The target is a bacterial RelE/ParE family toxin from a type II toxin-antitoxin system.

Target sequence: MLSETFEVQFTDEAIANYDRLDADMKRRVNTALNTLVNNPLFGPNITKLHGRYAGLYRYRVGRYRIIYRIDKQHRKCIIRGIRTRGKAYAP

Starting nanobody, numbered sequentially along the chain: QVQLQESGGGLVQAGGSLRLSCTASGRTSRILLVGWFRQAPGKDREFVAAIIWGSGRTDNAGSVKGRFTISRDNAKNTVYLQMNSLKPEDTAVYYCAATGLLGAKSPEEYDYWGQGTQVTVSS

Computed backbone of the complex, before any changes:
Amino acid sequence: MLSETFEVQFTDEAIANYDRLDADMKRRVNTALNTLVNNPLFGPNITKLHGRYAGLYRYRVGRYRIIYRIDKQHRKCIIRGIRTRGKAYAP
Amino acid sequence: QVQLQESGGGLVQAGGSLRLSCTASGRTSRILLVGWFRQAPGKDREFVAAIIWGSGRTDNAGSVKGRFTISRDNAKNTVYLQMNSLKPEDTAVYYCAATGLLGAKSPEEYDYWGQGTQVTVSS
Repeated sequence: MLSETFEVQFTDEAIANYDRLDADMKRRVNTALNTLVNNPLFGPNITKLHGRYAGLYRYRVGRYRIIYRIDKQHRKCIIRGIRTRGKAYAP
Repeated sequence: QVQLQESGGGLVQAGGSLRLSCTASGRTSRILLVGWFRQAPGKDREFVAAIIWGSGRTDNAGSVKGRFTISRDNAKNTVYLQMNSLKPEDTAVYYCAATGLLGAKSPEEYDYWGQGTQVTVSS
């Protein structure tokens, strides 16, 4: 029953995005990341992306989006970016 | 619950090297950051270095930059602190600590602590 627990990993860009957040947003993102550890697949702030972004998910944190992919086989959640909604999907 | 166990401490001559290990067990998926702190006699615990559990990105305190390297072996759930060019002022009890918070540098931000391992650097 605890098969939903995932190891969270970060790209270099995601870490850089996080480092530029103010302290309040860092706290809120830390809370979101802990939610993703328990269940990165479903939740009120989670959207599975489609089309040209297929294979990605987003988690809404205020005006920011955490963009991530899931490796179910290895139980990993790889954070690709933490950006405002207008810039969330930039390559 | 996360358990942390340090090893590798000891007595070493100034200029020497030592590698500390910290093995994590339990609910390690809740760890986002692992850090090393040290406490010299009569002083508060101070930040030494940290590593992001999943990515391997690191941060070092200025006093040890260039001399200490933190790393992780994902397969062994183990974090290492390689300490080179040791000085007598590096003498302390070294603690491994873990947290579910990125960017944490104060002891109060870390939830899980090891028991500590003594490092003594002689002149």

All structures and binding changes here are computed predictions, not measurements.

Q: The binder's Leu102, in CDR3, rests against the target's Phe10, Tyr18 and Leu33, and its backbone hydrogen-bonds to Tyr18 and Asn30. If I mutate Leu102 to Val, does predicted binding go down?

A: Yes, it drops, and the complex cannot be placed reliably. Valine is shorter and branches near the backbone, so it may not reach far enough into this hydrophobic patch. The starting design remains the incumbent, the best so far.

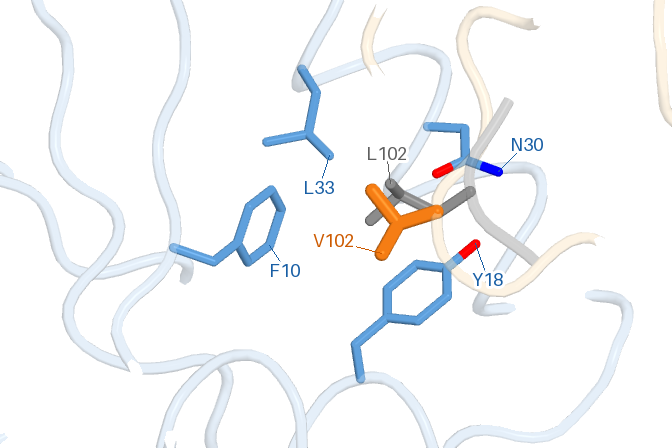
Leu102 to Val beside the target's Phe10, Tyr18, Asn30 and Leu33, with the old side chain gray, the new one orange and target residues blue. Only one of the repeated predictions is pictured each time, with dashes for its possible hydrogen bonds; the text goes by what most predictions agree on, which may be fewer bonds.

Q: Now take Leu32 to Lys, Ile52 to Phe and Leu101 to Phe. Leu32, in CDR1, contacts the target's Val8 and Leu33; Ile52, in CDR2, meets Phe10 and Ile15; Leu101, in CDR3, meets Asn30. Is this variant predicted to hold on as well as before?

A: No, it holds on less well, with no trustworthy pose. A charge among hydrophobic neighbors could be costly, as could the bulky rings, but the effects cannot be separated.

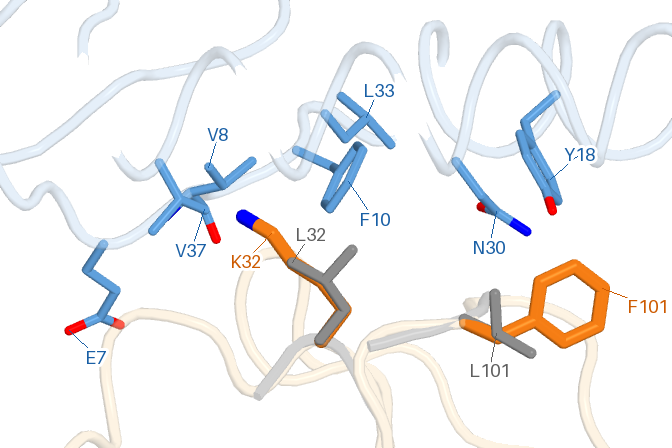
Leu101 to Phe and Leu32 to Lys, laid onto the earlier pose, near the target's Val8, Asn30 and Leu33.

Q: The binder's Ser29, in CDR1, grazes the target's Thr5, Phe6 and Val37, while Ser55, in CDR2, lies against Phe10. Is combining Ser29 to Gly, Ser55 to Glu and Leu101 to Pro neutral for predicted binding?

A: No, it is detrimental, and the binding mode becomes uncertain. Glycine and proline may disturb their loops, and glutamate may be a poor neighbor for an aromatic ring.

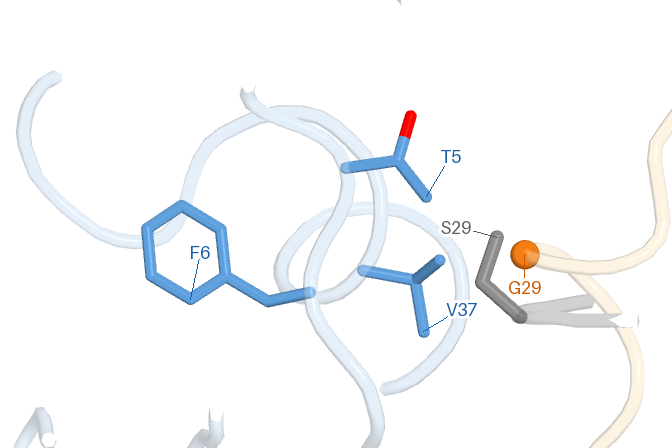
Ser29 to Gly near the target's Thr5, Phe6 and Val37.

Q: The binder's Arg57, in CDR2, leans on the target's Ile15. If I introduce Arg57 to Lys with Ser29 to Thr and Leu32 to Val, does modelled binding fall?

A: Yes, it falls, and no dependable pose emerges. Each mutation is conservative, yet similar chemistry need not mean similar fit. Valine, for example, may fall short of the target's Val8 and Leu33.

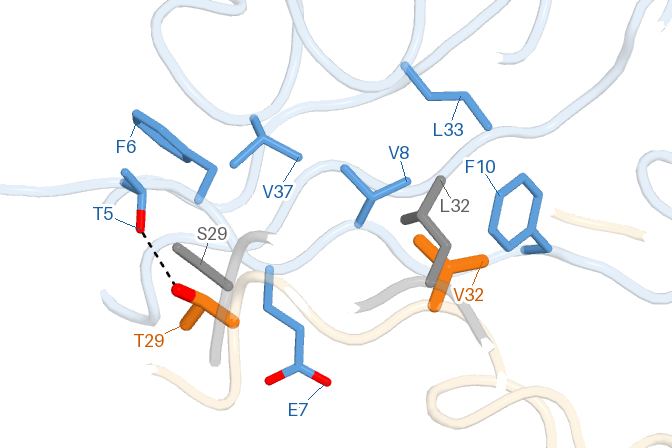
Ser29 to Thr and Leu32 to Val near the target's Thr5, Val8, Leu33 and Val37.

Q: Suppose Arg57 to Lys comes instead with Ser29 to Leu and Ile52 to Leu, reshaping a side chain that touches the target's Phe10 and Ile15. Is the predicted grip as good as the incumbent's?

A: No, it is weaker, and the placement is doubtful. Lys57 is common to this design and the previous one, but is never tested alone, so it cannot take the blame.

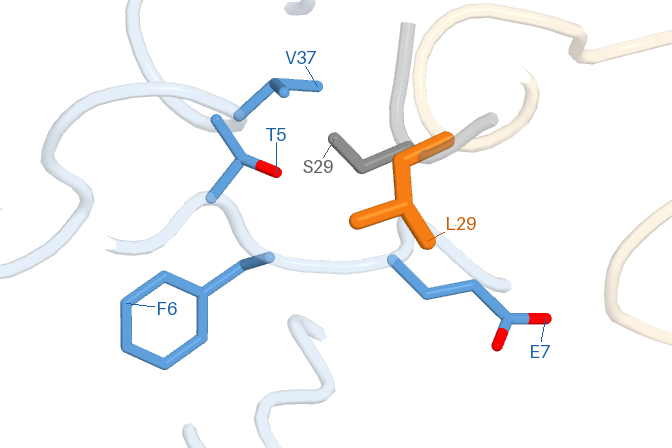
Ser29 to Leu near the target's Thr5, Phe6, Glu7 and Val37.

Q: The binder's Leu101 sits against the target's polar Asn30. Is Leu101 to Asn, by itself, neutral in the prediction?

A: No, it is harmful, and no convincing complex forms. A polar neighbor does not guarantee a hydrogen bond, and asparagine may be too short to replace leucine's contact.

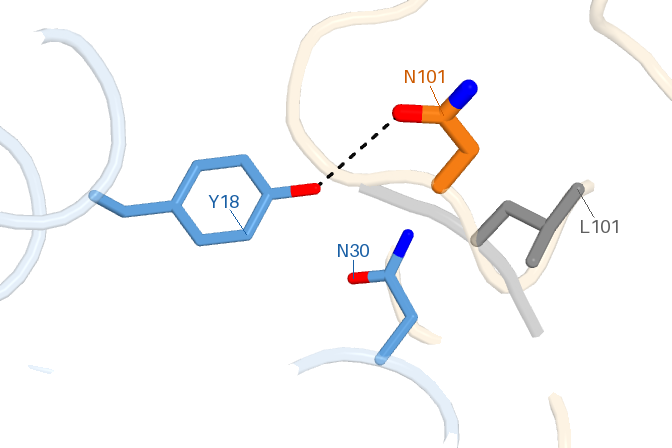
Leu101 to Asn near the target's Tyr18 and Asn30.

Q: If I combine Leu101 to Asn with Ser29 to Leu and Ile52 to Thr, does predicted binding decline?

A: Yes, and the pose is again unresolved. Asn101 is already unfavorable alone, so we learn little about its companions, though threonine offers less hydrophobic surface to the target's Phe10 and Ile15.

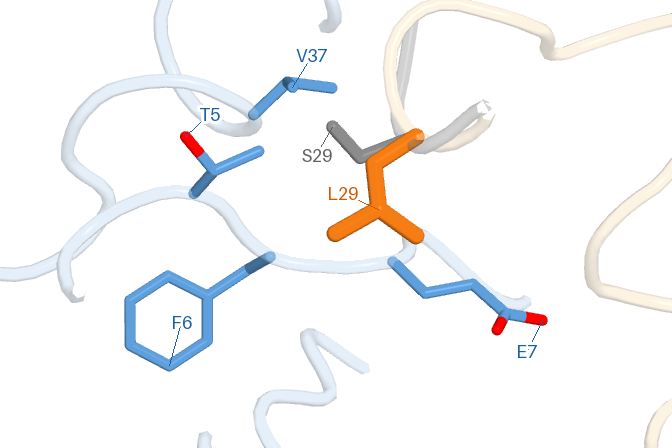
Ser29 to Leu, laid onto the earlier pose, near the target's Thr5, Phe6, Glu7 and Val37.

Q: The binder's Arg30, in CDR1, hydrogen-bonds to the target's Asn38. With Arg30 to Phe, Ser29 to Thr and Leu102 to Pro, is the nanobody expected to hold on as well?

A: No, less well, and its position is uncertain. Proline is a plausible suspect, since it lacks a backbone NH and constrains the loop just where Leu102 makes backbone hydrogen bonds.

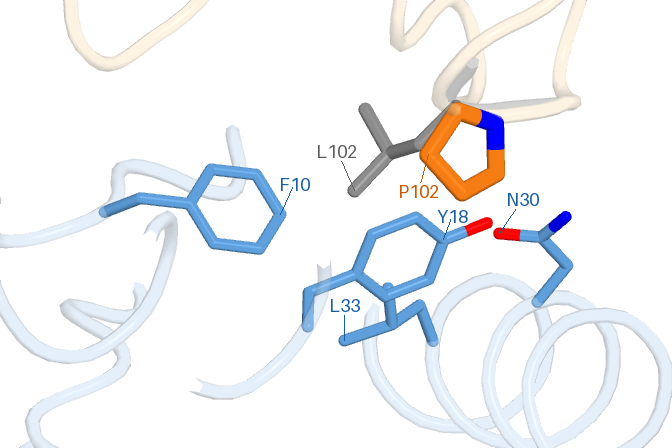
Leu102 to Pro, laid onto the earlier pose, beside the target's Phe10, Tyr18, Asn30 and Leu33.

Q: The binder's Gly54, in CDR2, brushes the target's strand at Glu7, Val8 and Gln9. Is Gly54 to Asn, with Leu32 to Trp and Arg57 to Ile, neutral for computed binding?

A: No, it is detrimental, without a reliable pose to inspect. Tryptophan or asparagine could crowd the strand, although neither is isolated.

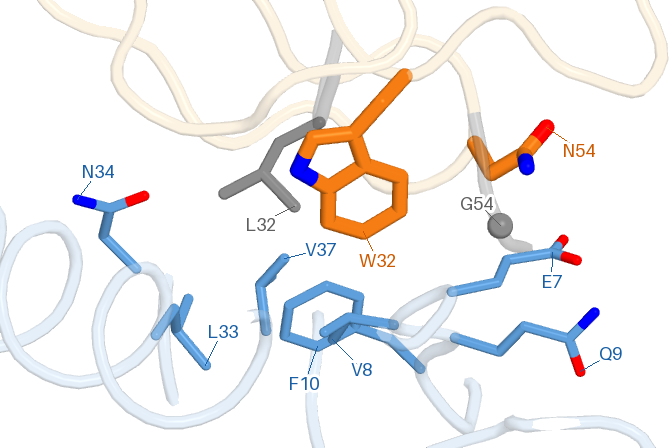
Leu32 to Trp and Gly54 to Asn near the target's Glu7, Val8, Gln9 and Leu33.

Q: The backbone of the binder's Gly100, in CDR3, hydrogen-bonds to the target's Asn34. If I make Gly100 to Ala, Ser29 to Gly and Leu102 to Ile, does predicted binding go down?

A: Yes, and the docking is unconvincing. Isoleucine branches early, as valine does, and alanine may hinder the backbone's close approach; either could contribute. The starting design is still the incumbent.

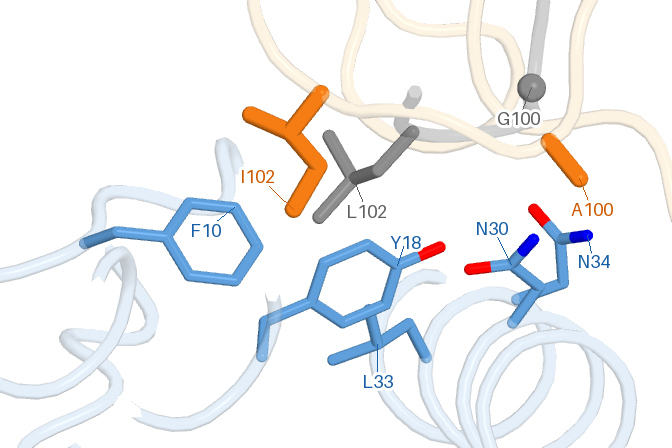
Leu102 to Ile and Gly100 to Ala near the target's Phe10, Tyr18, Leu33 and Asn34.

Q: The binder's Ser55 touches the target's Phe10. Does the Ser55 to His variant hold on as well in the prediction?

A: Yes, and far better. His55 keeps the Phe10 contact, reaches Ile15 and hydrogen-bonds to the target's Asp12. The binder's Gly54 also gains a backbone-to-backbone hydrogen bond with Phe10. Histidine probably suits this spot because its ring can both cover hydrophobic surface and donate a hydrogen bond to an acid. This design becomes the incumbent.

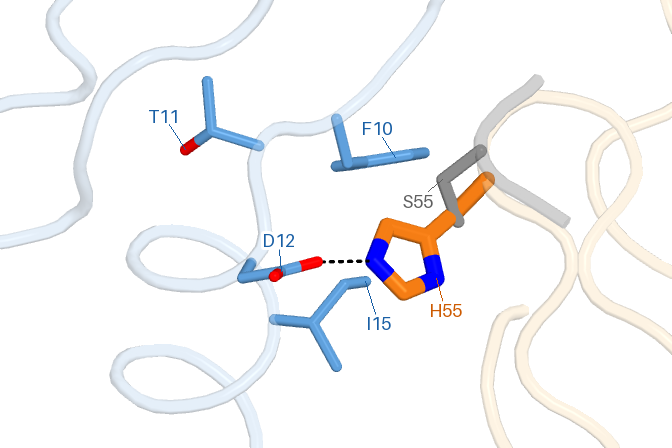
Ser55 to His beside the target's Phe10, Thr11, Asp12 and Ile15.

Q: Keeping His55, consider Arg30 to Leu, Leu101 to Gln and Asp111 to Ala. Arg30 bonds to the target's Asn38, Leu101 contacts its Asn30, and Asp111, in CDR3, has no lasting target contact. Is this set neutral for predicted binding?

A: No, it is beneficial. Yet Leu30 only skims the target's Val37, Gln101 only skims Asn30, and Ala111 makes no stable contact. The Asn38 hydrogen bond is gone, as is a salt bridge from the binder's framework Arg72 to the target's Glu7. The contacts do not explain the gain, and no single mutation earns the credit. All three pass into the new incumbent.

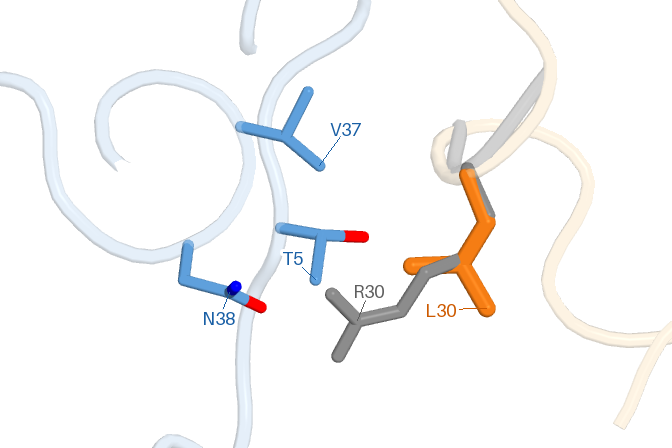
Arg30 to Leu near the target's Thr5, Val37 and Asn38.

Q: In this incumbent, Leu102 still lies against the target's Phe10, Tyr18 and Leu33. If I introduce Leu102 to Phe, does modelled binding drop?

A: Yes, sharply. Phe102 touches Phe10 and Tyr18 but loses Leu33 and the backbone hydrogen bonds to Tyr18 and Asn30. A new contact between the binder's Ser29 and the target's Glu7 does not compensate. The ring probably cannot seat itself as leucine does, so hydrophobicity alone seems insufficient.

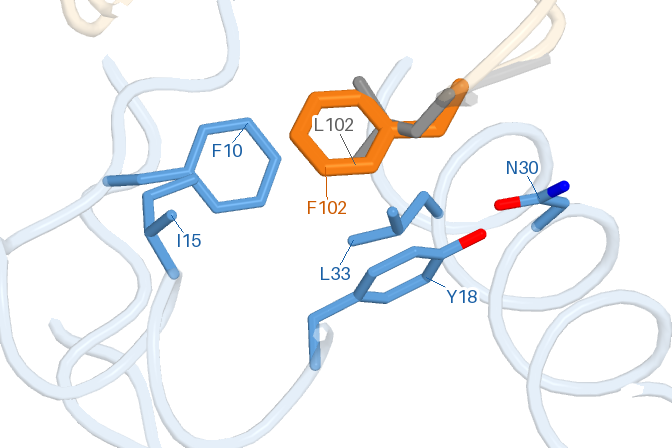
Leu102 to Phe among the target's Phe10, Ile15, Tyr18, Asn30 and Leu33.

Q: With Leu102 to Glu at that same hydrophobic patch, is the nanobody predicted to hold on as well?

A: No, far less well. It adopts a different pose, where Glu102 lies against the target's Lys26 and forms a salt bridge with it. Burying a charge in the original patch is probably too costly, and the new pairing seems a poor substitute.

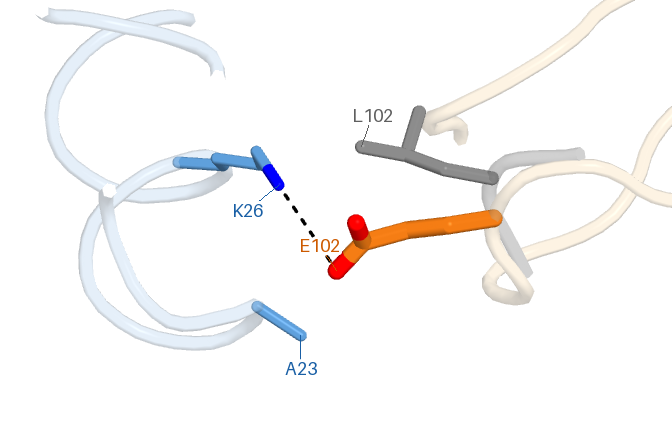
Leu102 to Glu, with the old binder laid onto the new pose, near the target's Ala23 and Lys26.

Q: The binder's Ser106, in CDR3, makes no persistent contact with the target. Is Ser106 to Thr neutral as far as predicted binding goes?

A: Yes, essentially neutral. Thr106 makes no persistent contact either, so its extra methyl group probably has little to affect. The incumbent keeps Ser106.

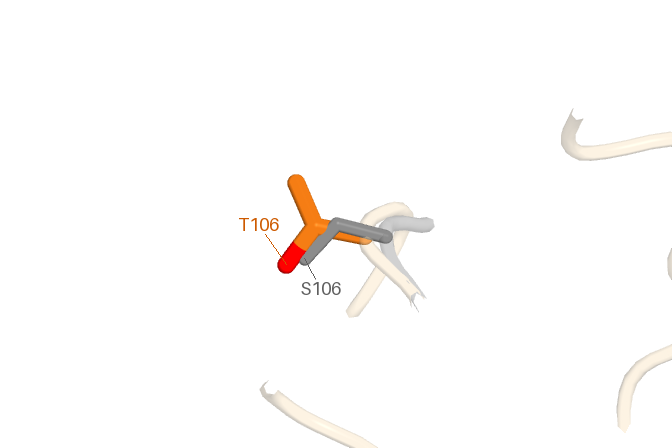
Ser106 to Thr, with no target residue close enough to be drawn.

Q: In the incumbent, Arg57 both rests on the target's Ile15 and forms a salt bridge with Asp19. If I mutate Arg57 to Tyr, does computed binding go down?

A: Yes, by a lot. Tyr57 preserves the Ile15 contact but loses the salt bridge. Arginine probably fits because its long stem covers a hydrophobic residue while its charged tip reaches an acid.

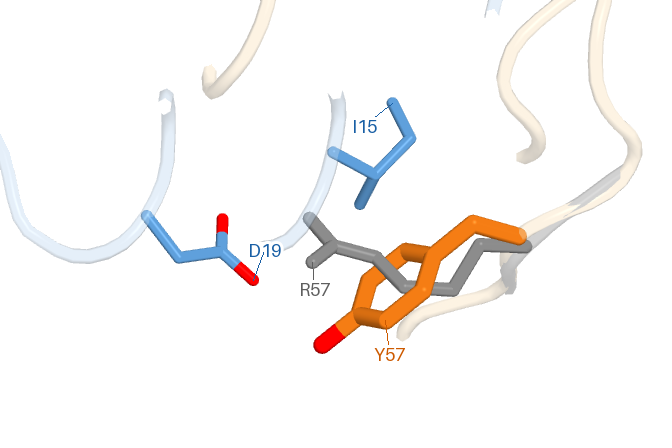
Arg57 to Tyr beside the target's Ile15 and Asp19.

Q: Does Leu102 to Ser, at the contact with the target's Phe10, Tyr18 and Leu33, leave the predicted hold as good as before?

A: No, it is much weaker. The pose changes, and Ser102 hydrogen-bonds to the target's Lys26 instead. Serine is probably too small and polar to anchor the loop in the original patch.

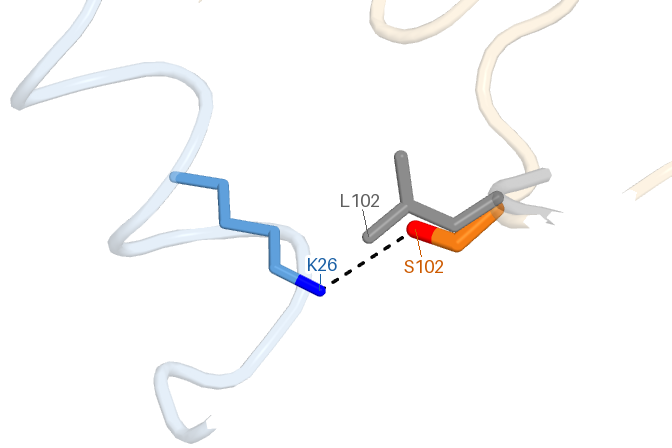
Leu102 to Ser, with the old binder laid onto the new pose, near the target's Lys26.

The best design overall carries Arg30 to Leu, Ser55 to His, Leu101 to Gln and Asp111 to Ala. It is predicted to bind far better than the start, with a confidently modelled interface.

Final sequence: QVQLQESGGGLVQAGGSLRLSCTASGRTSLILLVGWFRQAPGKDREFVAAIIWGHGRTDNAGSVKGRFTISRDNAKNTVYLQMNSLKPEDTAVYYCAATGQLGAKSPEEYAYWGQGTQVTVSS

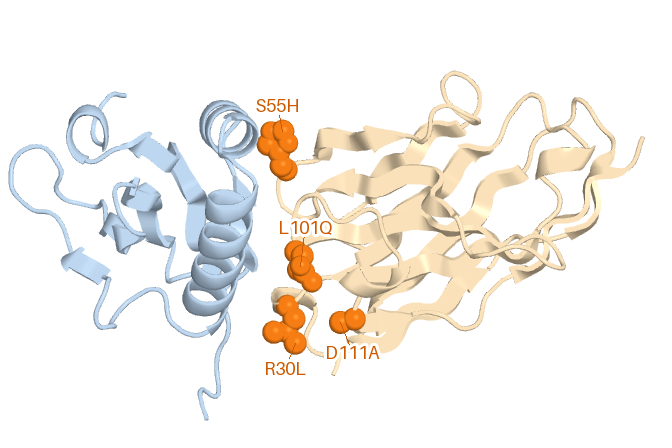
The whole final complex, with the target pale blue, the binder pale orange and the side chains that differ from the start as orange spheres.

So what does this target want? The predictions favor leucine at binder position 102, against the target's Phe10, Tyr18 and Leu33, with backbone hydrogen bonds to Tyr18 and Asn30. Shorter, aromatic, polar and acidic replacements each fare worse. In CDR2 they favor side chains that combine nonpolar contact with a polar bond: His55 covers Phe10 and Ile15 while bonding to Asp12, and Arg57 spans Ile15 and Asp19.

Around these, the favored design retains hydrophobic Leu32 against the target's Val8 and Leu33, and Ile52 against Phe10 and Ile15. Gly54 and Gly100 bond through their backbones to Phe10 and Asn34, and Ser29 hydrogen-bonds to Thr5. These five binder positions are changed only in combinations, so their individual requirements are less certain. Positions 30, 101 and 106 appear more forgiving, although asparagine at 101 is unfavorable in the starting design. Above all, the predictions argue against reshaping the side chain at 102 or giving up the charge pairing with the target's Asp19.